The starting design was an antibody Fv that sat with its heavy-chain loops across a largely helical face of its target, a YolD-like protein.

Target sequence: MSTAIPKPPKKKGASKKGPRPCMDEFEQQEAAELIQLAVQDNTELVFTVYRKYKEPDIIQGKIVKLEQQMGRIVVSEDPNTIHKIQFMDILKIETPS

Starting design: VH: QVQLQESGPGLVKPSETLSLTCTVSGFDIFFSTLHWVRQAPGKGLEWLGVILFLGTTNYNTPFTSRLTISVDTSKNQFSLKLSSVTAADTAVYYCARTFSYAFLHWGQGTLVTVSS VL: EIVLTQSPDFQSVTPKEKVTITCRASQSVGSRLHWYQQKPDQSPKLLIKHASTLESGIPSRFSGSGSGTDFTLTINSLEAEDAATYYCQQSYSSPLTFGQGTKLEIK

Structure prediction before any mutation:
Amino acid sequence: MSTAIPKPPKKKGASKKGPRPCMDEFEQQEAAELIQLAVQDNTELVFTVYRKYKEPDIIQGKIVKLEQQMGRIVVSEDPNTIHKIQFMDILKIETPS
Amino acid sequence: QVQLQESGPGLVKPSETLSLTCTVSGFDIFFSTLHWVRQAPGKGLEWLGVILFLGTTNYNTPFTSRLTISVDTSKNQFSLKLSSVTAADTAVYYCARTFSYAFLHWGQGTLVTVSS
Amino acid sequence: EIVLTQSPDFQSVTPKEKVTITCRASQSVGSRLHWYQQKPDQSPKLLIKHASTLESGIPSRFSGSGSGTDFTLTINSLEAEDAATYYCQQSYSSPLTFGQGTKLEIK
């Protein structure tokens, strides 16, 4: 079954000028599962990444390394474009449409 | 190939701390949603709490002051500590992993008896 | 906290008969309701996820239905190996909760 499972209501700090937004408990569970599947299947994901003082970055690519001790993931958008994304900065993870 | 196995003392004295370890294999423990669930003899299942991949924990309300769940990724283990135990904490303790919100993988369970 | 109430608590059943177990939630859980089978001295085993999706490897005589507050587990032609205790569980909100269980025995 590929249809999305309904999510419970969530609280989210959506304002750019309010408290720093972060994933809630259920968003964290979904993110972890997407990462596992993408690593297993070598597929792309789309990361929405918090940036201080500007709009979030949108990064699409494959996970090439999980640097757990540094709290980050290394994502390759293409052979010449590598992103190091801190876990704490991840706001959303999705499969490409 | 997915396995979870509980280990720890089967007998704990009242007022002491119950300490259990779950050793896992066949999946990446760091990105997993991991739970402890218990079952008193002859009774139903009771969810104790969860640890998420960023280290966030959420504990069932009666346990918030006594329960600690932690993970050691280098050992492929996560653990439970339940302080100040009484006879009411006697149960089979299961570690478990959810996927798509359902408890897909369970350990075999370990009986812990709280007795003088 | 969402309370799940199963019915019946206990049922003695003749093989090959149809068995229906219900689970009622104290508030809507959408489709985030799952069913488990537990045989004596064993861990629970996932049967049905998301109200109606049969888990891989589970016999097709098991089915689930419902949404919101009222859910049903059906065993279409009971076999002797189905003697067990059955639990529903919601994953809509924390704390995660289980029904009190329904024990099935074979006559």

All structures were computer models, and the effects on binding were predicted from them, not measured. Numbering is sequential along each chain; H: and L: mark the binder's heavy and light chains, and target residues have no prefix.

H:Phe30, H:Phe31, H:Phe53 and H:Leu54 gathered around Phe87, while CDR-H3 lay along the helix bearing Glu30, Glu33 and Leu37. The light chain met the target's N-terminal stretch.

The first mutant carried H:Leu52→His, at a CDR-H2 leucine resting against Glu25 and Gln28. The replacement was predicted to be neutral for binding. Histidine kept both contacts and hydrogen-bonded to Glu25, and H:Thr98 bonded to Gln29. The new bonds may only have repaid the cost of shedding water. Leucine stayed.

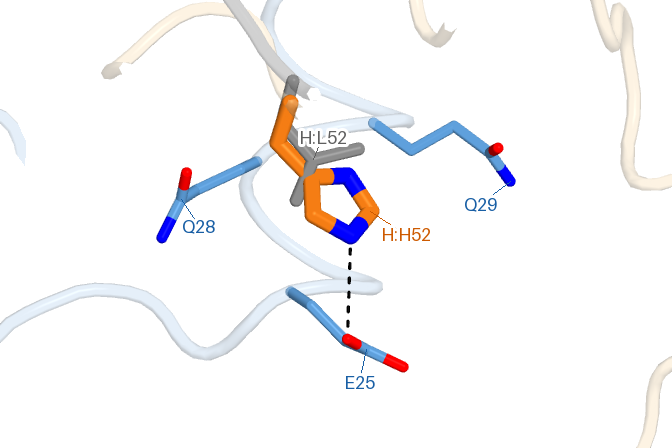
H:Leu52→His beside Glu25, Gln28 and Gln29, with the old side chain gray, the new one orange and target residues blue. Here and below, any dashes link polar atoms that lie close in one sampled model; only those that persist from model to model count as bonds in the text.

H:Leu54→Lys changed a residue in the same loop that lay against Gln28 and Phe87. Modelled binding worsened. Lysine only grazed Gln28 and Met88, and H:Tyr101 lost its hydrogen bond to Glu30, though H:Ser32 gained one to Gln36. A charged side chain was probably a poor cover for the Phe87 ring, and leucine was retained.

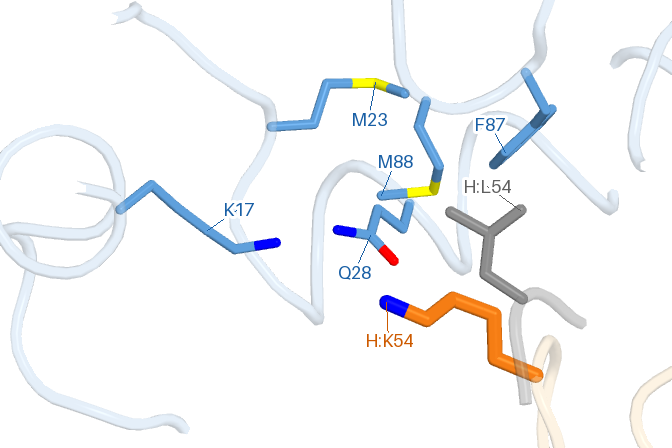
H:Leu54→Lys with Lys17, Met23, Gln28, Phe87 and Met88.

Next door, H:Phe53→Pro replaced a ring touching Gln28, Ala32 and Phe87. The computed call was a gain, and this mutant became the working design. Proline kept only the Phe87 contact, but the pose shifted: H:Asp28 reached Leu66, and the backbones of H:Ile29 and H:Phe30 hydrogen-bonded to Gln68. The smaller, stiffer residue seemed to let CDR-H1 settle onto the target.

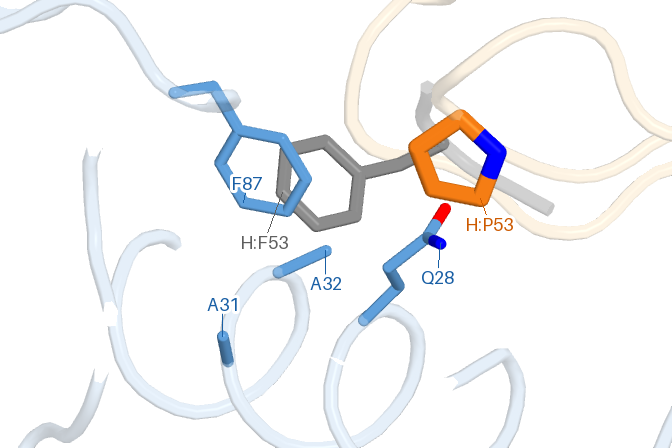
H:Phe53→Pro with Gln28, Ala31, Ala32 and Phe87.

In CDR-L3, L:Ser94→Asn altered a serine that just brushed Met1 and Thr3. It was predicted to leave binding unchanged. Asparagine found no lasting partner, so apparently little was lost or gained, and serine remained.

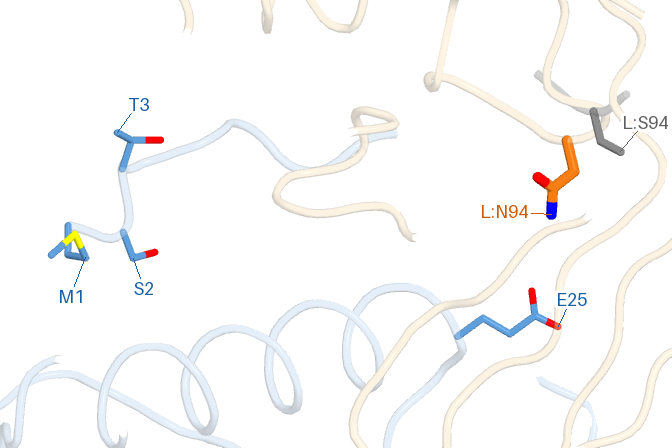
L:Ser94→Asn with Met1, Ser2, Thr3 and Glu25.

H:Phe31→Tyr added a hydroxyl to the CDR-H1 ring nestled among Ile35, Gln36, Leu66, Gln68, Ile73 and Phe87. When it was modelled, the complex was greatly destabilized. Tyrosine kept most of the packing and bonded to the Arg72 backbone, and CDR-H3 added contacts with Gln29 and Glu33. However, the backbone hydrogen bonds from H:31 to Gln36 and from H:Phe30 to Gln68 disappeared. Fitting a hydroxyl into this mostly apolar pocket probably displaced the loop. Phenylalanine was kept.

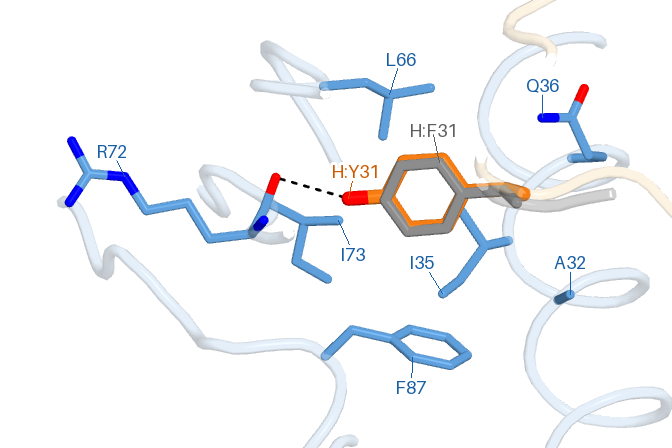
H:Phe31→Tyr among Ala32, Ile35, Gln36, Leu66, Arg72, Ile73 and Phe87.

H:Leu52→His was then tried with H:Pro53 in place, the leucine now touching Glu25 and Gln29. This mutant was expected to bind more tightly and was carried forward. Histidine lay against Glu25 and Phe26, while H:Pro53 picked up Gln28 and H:Tyr101 picked up Gln29. The shifted pose had plausibly offered the imidazole an aromatic partner, which would explain why the same replacement had earlier made no difference.

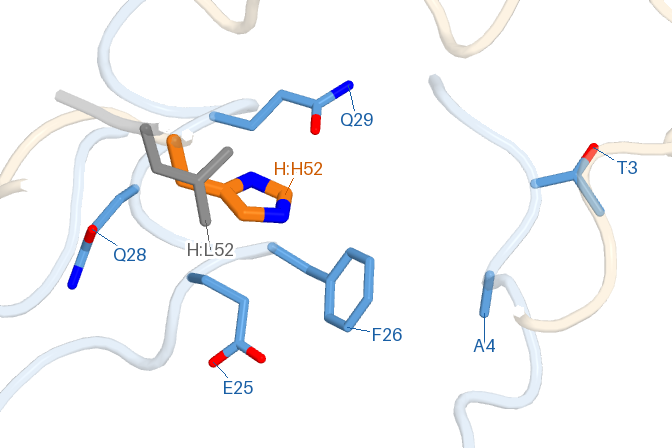
H:Leu52→His with Thr3, Ala4, Glu25, Phe26, Gln28 and Gln29.

H:Tyr101→Pro replaced a CDR-H3 tyrosine that leaned on Gln29 and Glu30 and hydrogen-bonded to the latter. The prediction was that it would be strongly detrimental, and it was dropped. Proline scarcely reached Gln29 and Glu33, and a new backbone bond from H:Leu54 to Gln28 did not compensate. Proline cannot donate a hydrogen bond to Glu30, and it may also have bent the loop.

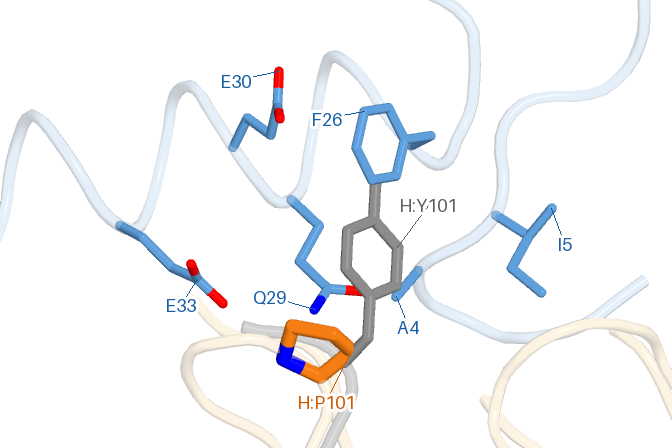
H:Tyr101→Pro with Ala4, Ile5, Phe26, Gln29, Glu30 and Glu33.

H:His52→Asn exchanged the ring lying against Glu25 and Phe26 for a small amide. Predicted binding fell sharply, so histidine stayed. The mutant could not be placed reliably on the target, which leaves lost ring packing as only a guess at the cause.

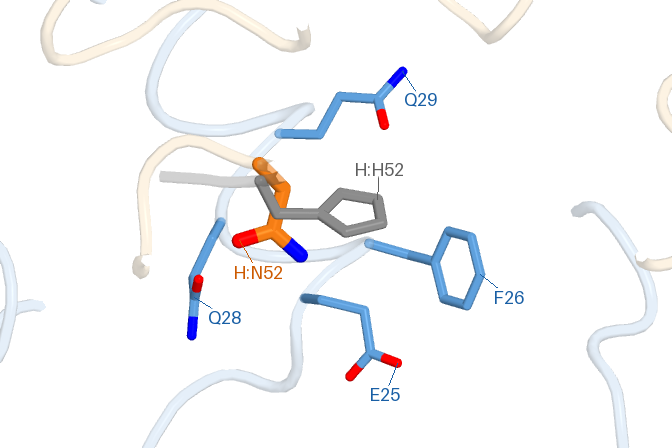
H:His52→Asn laid onto the working design's pose, with Glu25, Phe26, Gln28 and Gln29.

H:Phe99→Lys put a positive charge where a CDR-H3 ring had covered Glu33 and Leu37. The computed call was a large loss, and the replacement was discarded. No trustworthy pose emerged. Although lysine can pair with glutamate, this site may depend more on a broad apolar surface against Leu37.

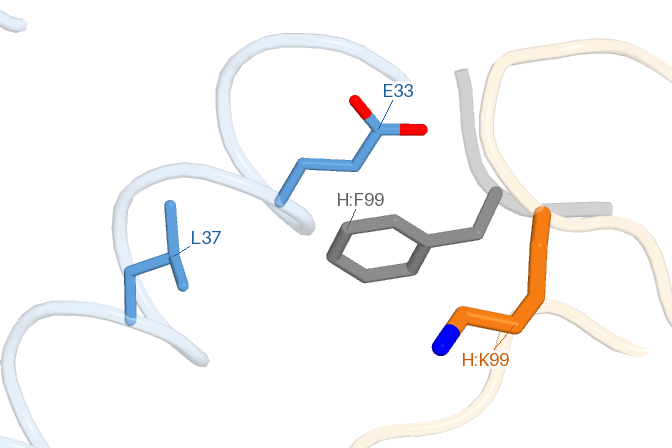
H:Phe99→Lys with Glu33 and Leu37.

L:Ser94→Arg lengthened a side chain that by now had no stable target contact. It was predicted to strengthen binding and joined the working design. Arginine formed a salt bridge with Glu25 and lay against Phe26, while H:His52 bonded to the Glu25 backbone. Reaching this end of the helix probably helped, though the charge need not have been the reason.

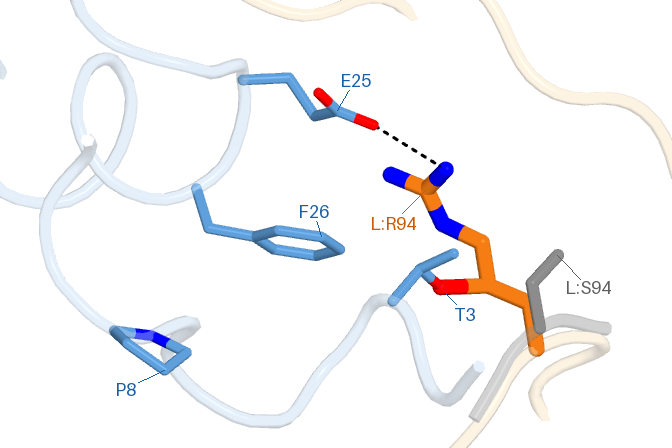
L:Ser94→Arg with Thr3, Pro8, Glu25 and Phe26.

L:Arg94→Thr put a short, branched residue in place of that partner of Glu25 and Phe26. The modelled complex was destabilized, and arginine was retained. Threonine made no persistent contact, presumably for lack of reach, and the bond from H:His52 to the Glu25 backbone went too.

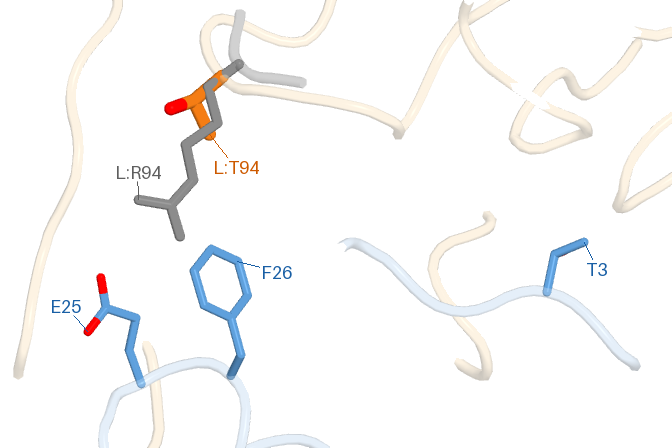
L:Arg94→Thr with Thr3, Glu25 and Phe26.

A double mutant combined H:Asp28→Ala in CDR-H1 with H:Thr98→Phe in CDR-H3. The aspartate had rested on Leu66 and Gln68, while the threonine had skimmed Gln29 and Glu33. The mutant was expected to bind more tightly, and both replacements were kept. Alanine touched Gln68 and made a backbone hydrogen bond to Gln36, and phenylalanine packed against Gln29. H:Pro53 gained contact with Gln29 and framework H:Thr73 with Gln69, whereas H:Asn76 lost its bond to Gln68 and H:Tyr101 left Gln29. Removing a charge beside Leu66 or filling space over Gln29 could have helped, but neither was tested alone.

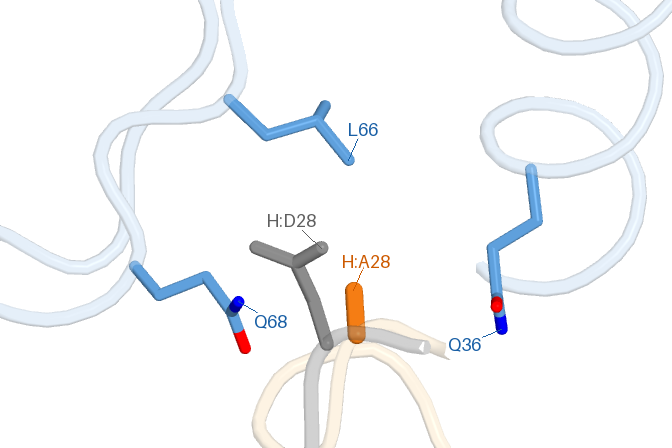
H:Asp28→Ala with Gln36, Leu66 and Gln68.

Another pair, H:His52→Asn and H:Phe99→Ala, changed the ring against Glu25 and the ring over Glu33 and Leu37. Together they were predicted to be highly detrimental, and neither was adopted. Asparagine hydrogen-bonded to Glu25 and Gln29, but alanine held no contact; H:Phe31 also parted from Ala32, and H:Pro53 from Gln28 and Gln29. Polar bonds seemingly could not replace the lost packing, although each replacement's share was unresolved.

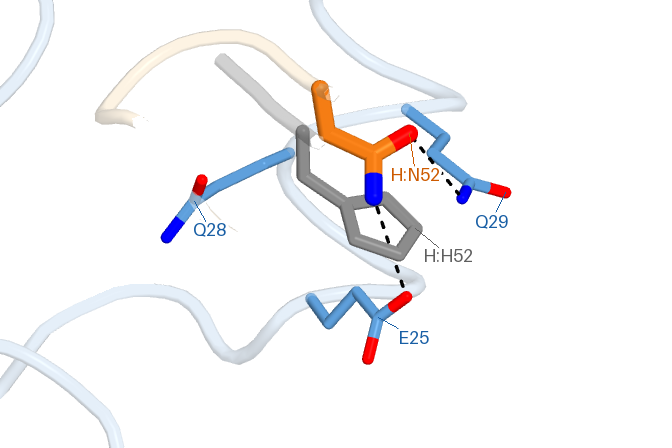
H:His52→Asn with Glu25, Gln28 and Gln29.

L:Ser91→Met enlarged a CDR-L3 residue with no regular partner on the target. Computed binding worsened, and serine stayed. Methionine found no partner either, yet H:Tyr101 lost its hold on Glu30 and H:Pro53 left Gln29. The effect looked indirect, perhaps from crowding of the neighboring heavy-chain loop.

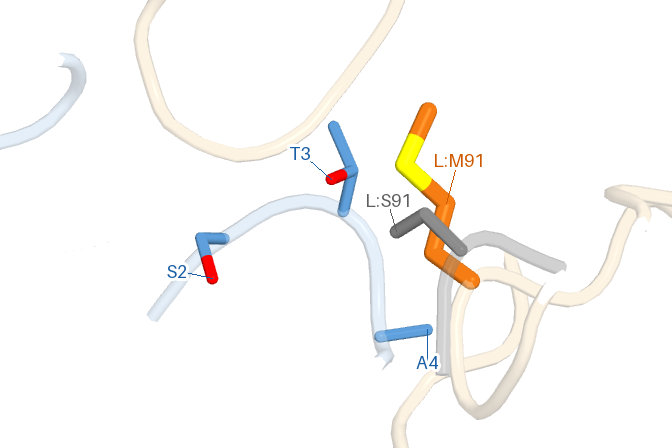
L:Ser91→Met with Ser2, Thr3 and Ala4.

L:Arg94→Asn substituted a neutral amide for the arginine engaging Glu25 and Phe26. The predicted result was essentially no change, and arginine remained. Asparagine merely brushed Phe26, so the salt bridge appeared dispensable in this background. The contacts did not explain why asparagine was tolerated when threonine had not been.

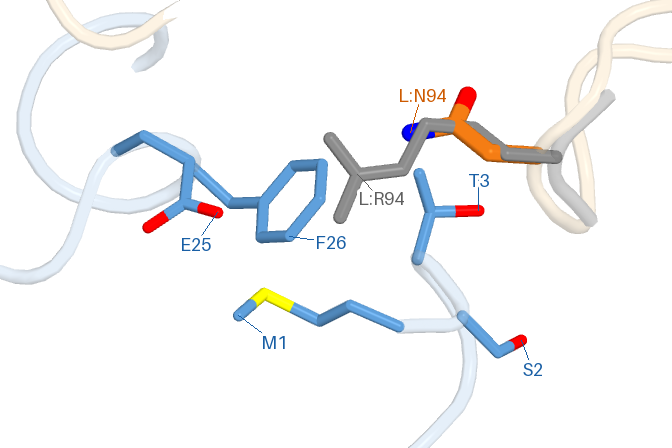
L:Arg94→Asn with Met1, Ser2, Thr3, Glu25 and Phe26.

The best design carried H:Asp28→Ala, H:Leu52→His, H:Phe53→Pro, H:Thr98→Phe and L:Ser94→Arg. It was predicted to bind far better than the start, through a confidently modelled interface.

Final design: VH: QVQLQESGPGLVKPSETLSLTCTVSGFAIFFSTLHWVRQAPGKGLEWLGVIHPLGTTNYNTPFTSRLTISVDTSKNQFSLKLSSVTAADTAVYYCARFFSYAFLHWGQGTLVTVSS VL: EIVLTQSPDFQSVTPKEKVTITCRASQSVGSRLHWYQQKPDQSPKLLIKHASTLESGIPSRFSGSGSGTDFTLTINSLEAEDAATYYCQQSYSRPLTFGQGTKLEIK

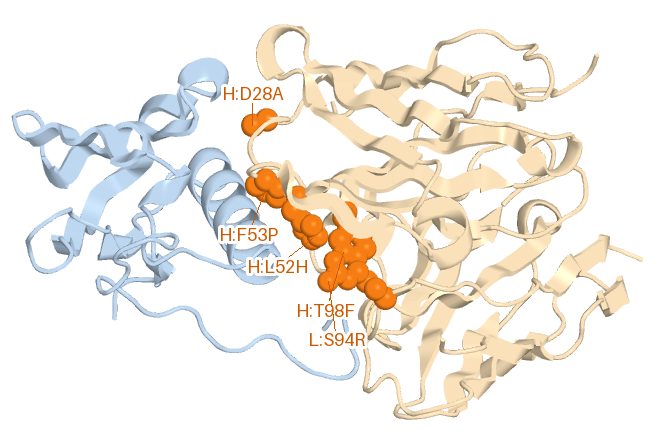
The whole final complex, with the target pale blue, the binder pale orange and side chains that differ from the start as orange spheres.

For this target, the predictions favored apolar cover around Phe87, from H:Phe30, H:Phe31 and H:Leu54, and a compact proline at H:53, in a pose where the CDR-H1 backbone bonded to Gln36 and Gln68. Along the acidic helix they favored rings: histidine at H:52 once the proline was present, phenylalanine at H:99, and tyrosine at H:101 bonding to Glu30. Alanine at H:28 and phenylalanine at H:98 were favored as a pair. L:94 did well with arginine, though asparagine matched it in the final background. The models argued against a hydroxyl on the H:31 ring, lysine at H:54 or H:99, asparagine at H:52, proline at H:101, threonine at L:94 and methionine at L:91.